Designing a minibinder against a plasmid maintenance system killer protein

The target is the plasmid maintenance system killer protein from Microbacteriaceae.

Target sequence: MAKAERVDRPLKKSEFQIVYGSSEAKKGWRDLLATQRSQLVDAWNLLTTDPFAHNAQIHPLKGSLGIVTRGGVEHVQRQCELSQGARIWFYVDDMNFVVVKVHTRHPNQTK

Starting binder: SEEERRREEVREYVRDAKETIMEHMKRKGIKDREFQRRIKEILERLIANPASAREAWRILEEILRMIREWRKRNQ

Folding the sequences together gives this model.
């Protein structure tokens, strides 16, 4: 890896910062970067600007998966679907896009 | 138009969230008809006149807080 210092991409105040909600989320995100980087990069703009979209890519999770509890606080959990069946489960907390879990292929719970 | 598409996206988002929230209340054993009606009315008004996606999200979070507080007092 080059020793040059990176310039981070700035965020507008209206954009969401993607954050890990757990070590499991971090591991899944890293696996996704390693195997589906282009798809994740293509999704980044949507996730940081419009996580409340309702379309083929972003939609609510059904049943008990639709609510996730963190620190005693309930959140509406949603999913972002990438090509090849990878999925990111997330909730929004203020200006944070909180990654709950990453599935690098179709999870059994989405049937 | 793009504005109409965005508004419909917010409406669809709230409709799906309503289903999720009503199922959540049922799963938590909330049987109080007045409280159920109060929550349903907030959601139906939001669907009828959708705000921005961010404002809709804030209202949904408030609803979840209301449910949590109700449960603390009544269960």

All structures and binding outcomes here are computed predictions, untested by experiment.

1. What happens with S to T at position 52, in a binder loop with no steady target contact? Prediction: The modelled interaction is essentially unchanged, and the starting design remains the baseline. T52 makes no lasting contact either, which probably explains why this conservative swap matters little, despite some reshuffled contacts elsewhere.

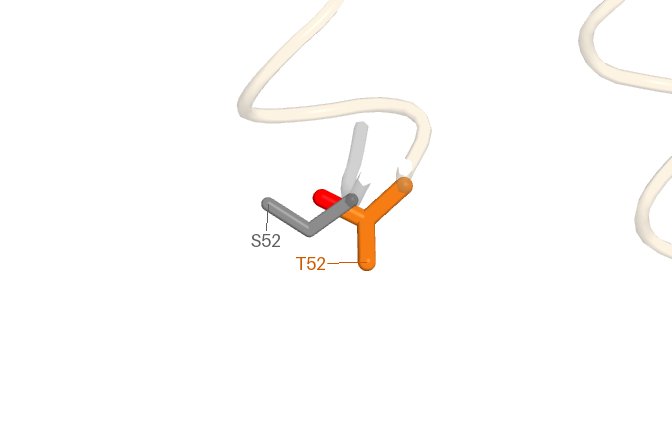
S to T at position 52, with the old side chain gray and the new one orange; target residues, blue in close-ups, are too distant to appear. Each close-up shows one of several predicted models, with close polar atoms joined by dashes; the text follows the consensus of the predictions, so the two can differ.

2. Binder E12, on helix 1, rests against target H54 and hydrogen-bonds to it. What does E to Q at position 12 do? Prediction: The swap is predicted to be tolerated, but is not kept. Q12 still touches target H54 without the hydrogen bond, suggesting that neither the bond nor the charge is essential in this pose.

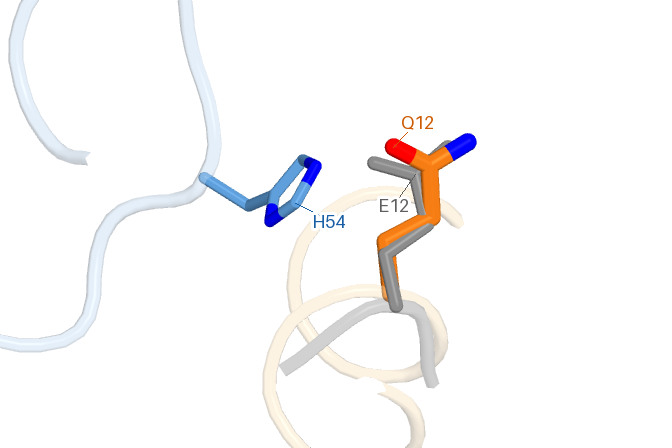
E to Q at position 12, with target H54.

3. Binder E9 (helix 1) lies near the like-charged target D50, while binder R68 (helix 3) forms a salt bridge with target E74. How do E to R at position 9 and R to K at position 68 fare together? Prediction: The predicted effect is negative, so the baseline stays. R9 only grazes target D50 and H54, and K68 hydrogen-bonds to the backbone of target G72. Losing the salt bridge may be the cost, though neither swap is isolated.

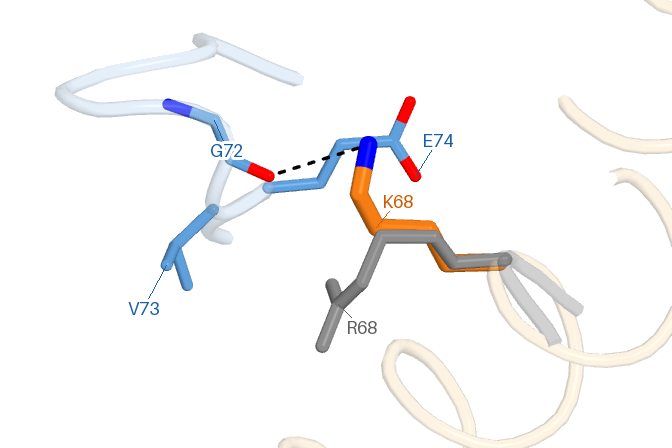
R to K at position 68, with target G72, V73 and E74.

4. On helix 3, binder W57 contacts target F52, V92, D93 and D94 and hydrogen-bonds to the V92 backbone, while binder E62 has no steady partner. What about W to H at position 57 with E to R at position 62? Prediction: Modelled binding stays about level, and the baseline is unchanged. H57 retains target F52, V92 and the hydrogen bond, so the full tryptophan ring appears dispensable.

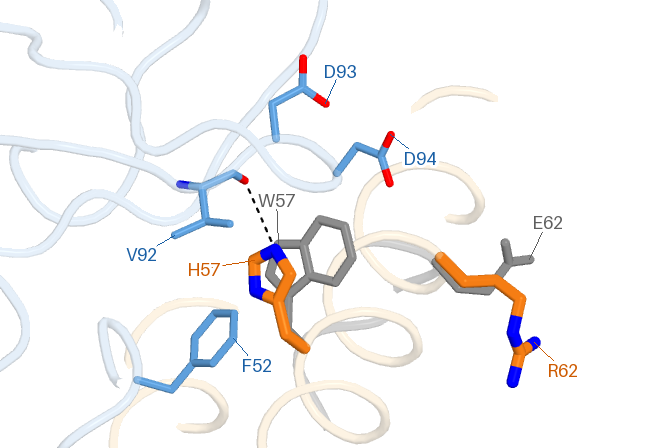
W to H at position 57 and E to R at position 62, with target F52, V92, D93 and D94.

5. Binder E61, on helix 3, sits near another negative charge, target D93. What follows from E to L at position 61? Prediction: The swap is predicted to weaken binding and is dropped. L61 merely brushes target E74. Removing a like-charge pairing might be expected to help, and these contacts do not explain the result.

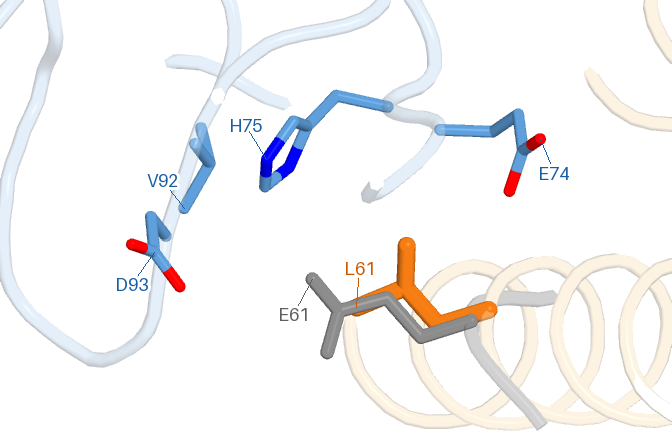
E to L at position 61, with target E74, H75, V92 and D93.

6. Binder Y13 (helix 1) lies against target F52 and R78, and binder A53 (helix 3) also touches F52. What comes of Y to H at position 13 with A to E at position 53? Prediction: The modelled interaction gets much stronger, and this variant becomes the baseline. The binder shifts, placing H13 against target P60. E53 keeps the F52 contact, hydrogen-bonds to target H54 and forms a salt bridge with target R78. Binder E9 now meets target H54, while binder D16 reaches target K62 and the G63 backbone. Glutamate plausibly suits the hydrogen-bond donors and positive charge around it, but the swaps share the credit.

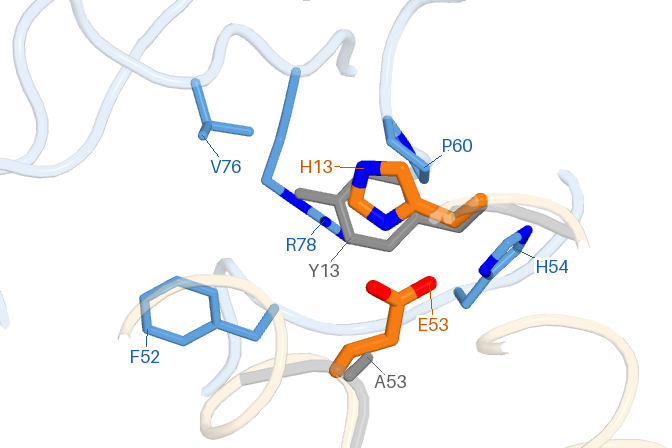
A to E at position 53 and Y to H at position 13, with the old binder overlaid on the new pose and target F52, H54, P60 and R78.

7. Binder E9 touches target H54, and binder D16, also on helix 1, contacts target K62 and hydrogen-bonds to the G63 backbone. How does the complex respond to E to K at position 9 plus D to H at position 16? Prediction: The pair is predicted to be very damaging, and neither is kept. In a shifted pose, the K9 backbone bonds to target H54, while H16 touches target K62 without bonding to G63. Binder E53 loses its hydrogen bond and salt bridge, which may account for much of the decline.

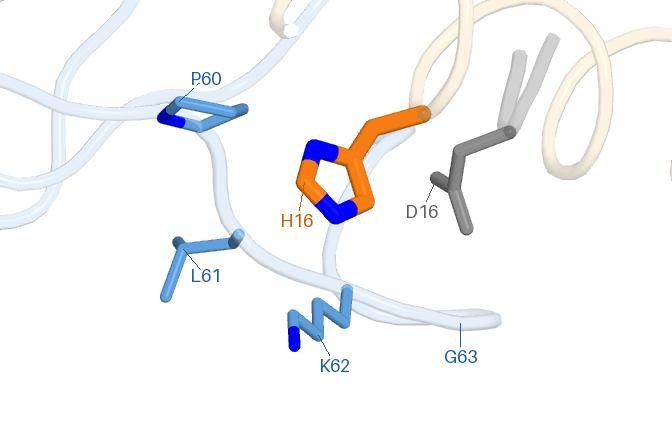
D to H at position 16, with target P60, L61, K62 and G63.

8. On helix 3, binder R54 leans on target F52, and binder L64 on target E74 and H75. What is the effect of R to A at position 54 with L to G at position 64? Prediction: These swaps are predicted to destabilize the complex greatly, so the baseline holds. The pose moves, leaving A54 skimming target F16 and M95, and G64 hardly reaching target V73 and E74. Both swaps remove packing surface, and glycine may also loosen the helix.

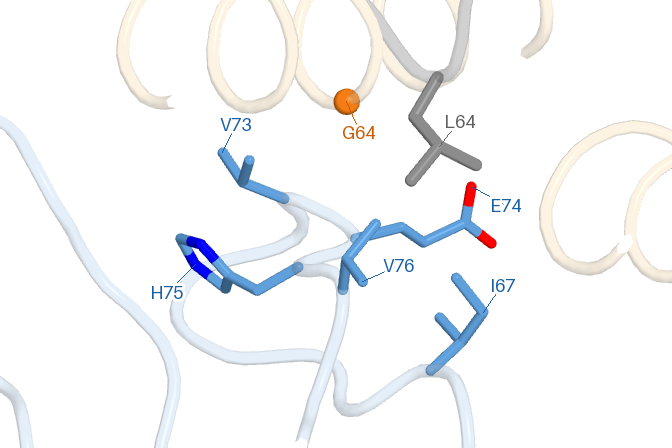
L to G at position 64, with target I67, E74 and H75.

9. Binder E9 rests against target H54. What does E to L at position 9 do alone? Prediction: It is predicted to strengthen binding and joins the baseline. L9 keeps the H54 contact, and binder E12 gains a salt bridge with target K62. Leucine probably covers the histidine ring without the cost of stripping water from a charge.

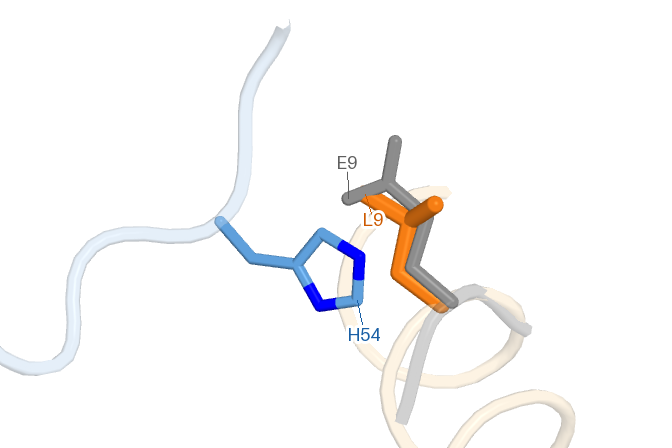
E to L at position 9, with target H54.

10. Binder E12 pairs with target K62, and binder L64 contacts target E74 and H75. What results from E to F at position 12 with L to K at position 64? Prediction: The predicted effect is strongly negative, and the variant is discarded. It cannot be placed reliably on the target, so its contacts are unknown. Removal of the salt bridge or of leucine's nonpolar surface could contribute.

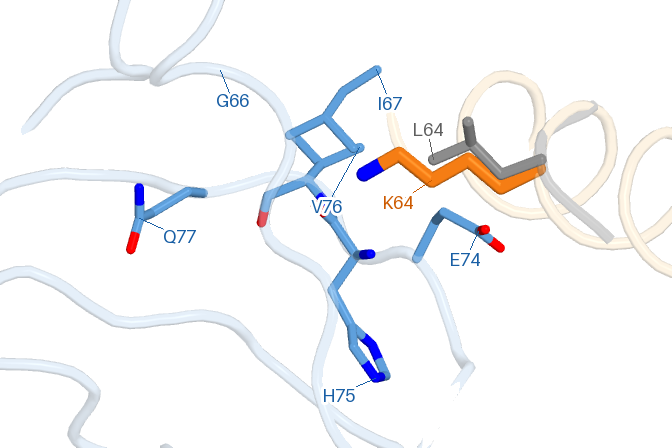
L to K at position 64, with the variant overlaid on the earlier pose and target I67, E74 and H75.

11. On helix 3, binder L60 meets target V76, while binder R68 touches target V73 and pairs with E74. How about L to V at position 60 with R to E at position 68? Prediction: The modelled interaction gets far weaker, leaving the baseline in place. The binder shifts, V60 scarcely reaches target V76, and E68 faces the like-charged target E74. Shorter reach and charge repulsion are both plausible causes.

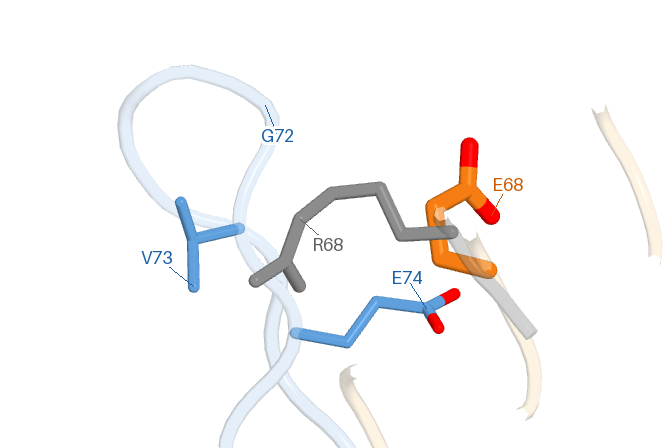
R to E at position 68, with target G72, V73 and E74.

12. Binder H24, on helix 1, lies against target E74. What happens with H to F at position 24? Prediction: The predicted effect is neutral, and the baseline keeps histidine. F24 makes the same contact, suggesting that either ring serves here.

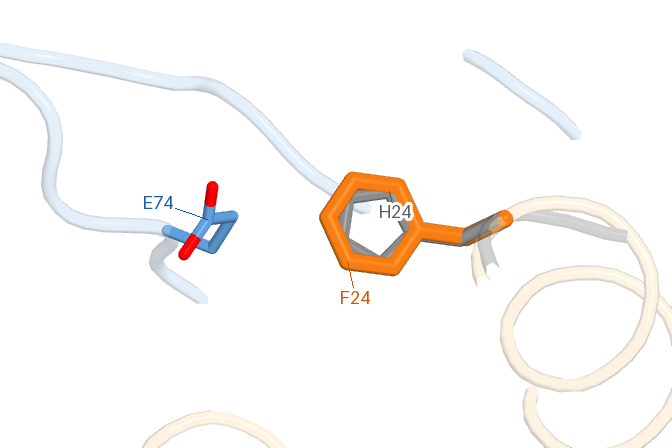
H to F at position 24, with target E74.

13. Binder L9 touches target H54, and binder E53 engages target F52, H54 and R78. What do L to E at position 9 and E to M at position 53 do? Prediction: Together they are predicted to weaken binding sharply, and both are dropped. E9 has no steady contact, and M53 retains only target F52. The first swap undoes an earlier gain, and methionine cannot reproduce glutamate's polar bonds, so both probably contribute.

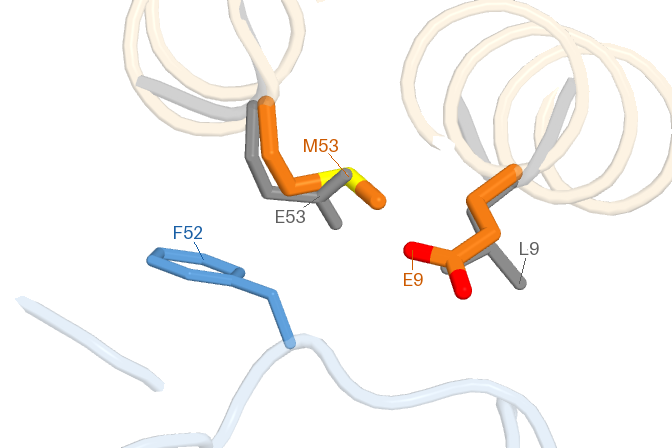
E to M at position 53 and L to E at position 9, with the old binder overlaid on the new pose and target F52.

14. Binder E12 forms a salt bridge with target K62, and binder L60 contacts target V76. How does E to W at position 12 fare alongside L to V at position 60? Prediction: The combination is predicted to be highly damaging and is not adopted. In an altered pose, W12 takes over target H54 from binder L9, while V60 again only grazes target V76. The lost salt bridge and looser packing may both matter.

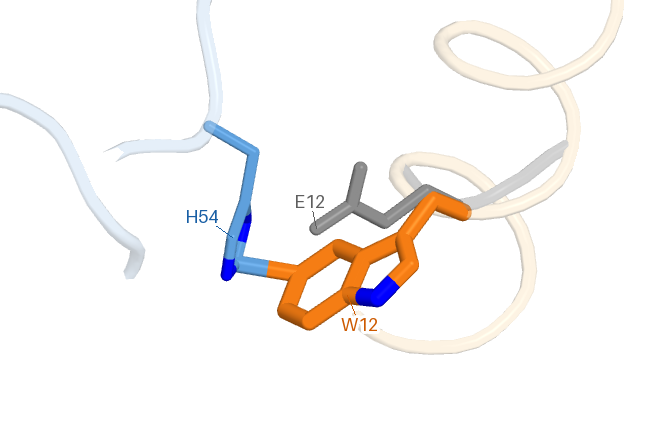
E to W at position 12, with the old binder overlaid on the new pose and target H54.

15. Binder E53 touches target F52 and bonds to H54 and R78, while binder L60 meets target V76. What follows from E to Q at position 53 with L to W at position 60? Prediction: The modelled interaction gets much weaker, so the baseline stands. W60 reaches target P60 and V76, but Q53 holds only target F52, and several helix 1 contacts disappear. Glutamine resembles glutamate in shape, hinting that the charge matters, although tryptophan's bulk could also be responsible.

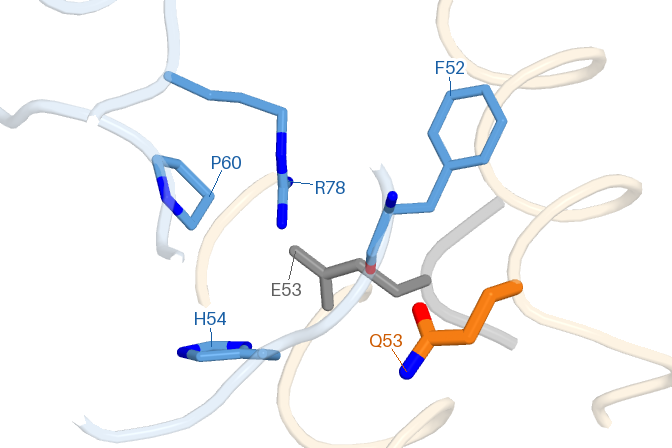
E to Q at position 53, with target F52, H54, P60 and R78.

16. Binder R6, on helix 1, has no steady target contact, and binder W57 lies against target F52, V76 and V92. What comes of R to Q at position 6 with W to V at position 57? Prediction: The pair is predicted to be advantageous and is carried forward. Q6 brushes target H54, and V57 keeps target F52 and V76. A compact side chain may suffice on this nonpolar patch, but the contacts do not clearly explain the gain, and neither swap is tested alone.

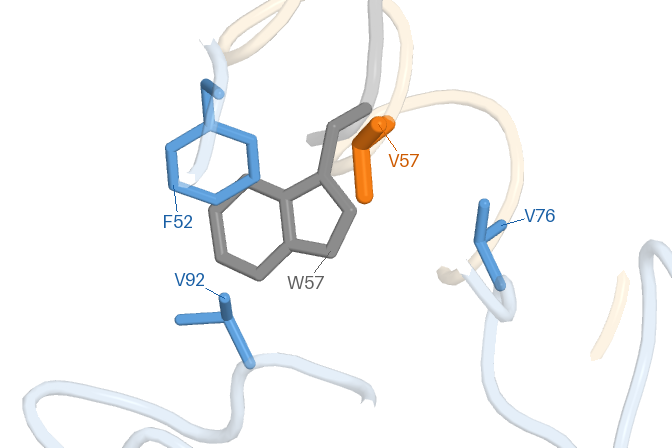
W to V at position 57, with target F52, V76 and V92.

The best design overall is variant 16, which carries Q6, L9, H13, E53 and V57. Its modelled interface is confident, and it is predicted to bind far better than the start.

Final binder: SEEERQRELVREHVRDAKETIMEHMKRKGIKDREFQRRIKEILERLIANPASEREAVRILEEILRMIREWRKRNQ

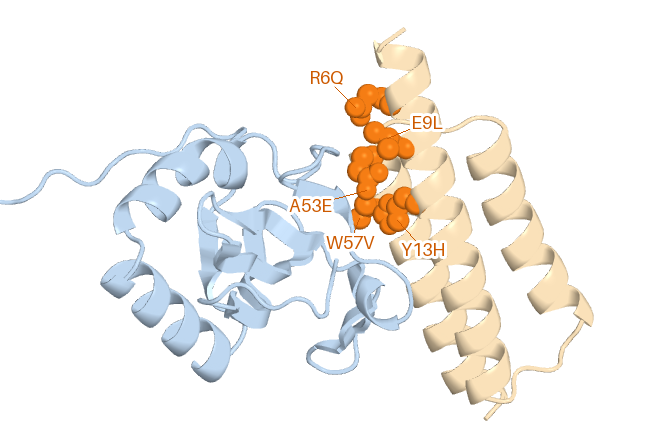
The final complex, with the target pale blue, the binder pale orange and side chains that differ from the start as orange spheres.

What does this target want from a binder? On helix 3, the predictions favor glutamate at position 53, facing target H54 and R78, although it was only changed alongside other swaps. They favor nonpolar V57, L60 and L64 along target F52, V76 and I67, with binder R54 against target F16 and F52, and binder R68 paired with target E74. Glutamate is preferred to leucine at position 61, where it hydrogen-bonds to the target V76 backbone in the final model.

On helix 1, they favor L9 against target H54, H13 against target P60, acidic E12 and D16 near target K62, and hydrogen bonds from binder D16 and T20 to the target G63 backbone. Judging from paired swaps, the predictions disfavor uncharged replacements for binder E53, aromatics at position 12, histidine at 16, smaller residues at 60 or 64, lysine at 64, and giving up arginine at 68.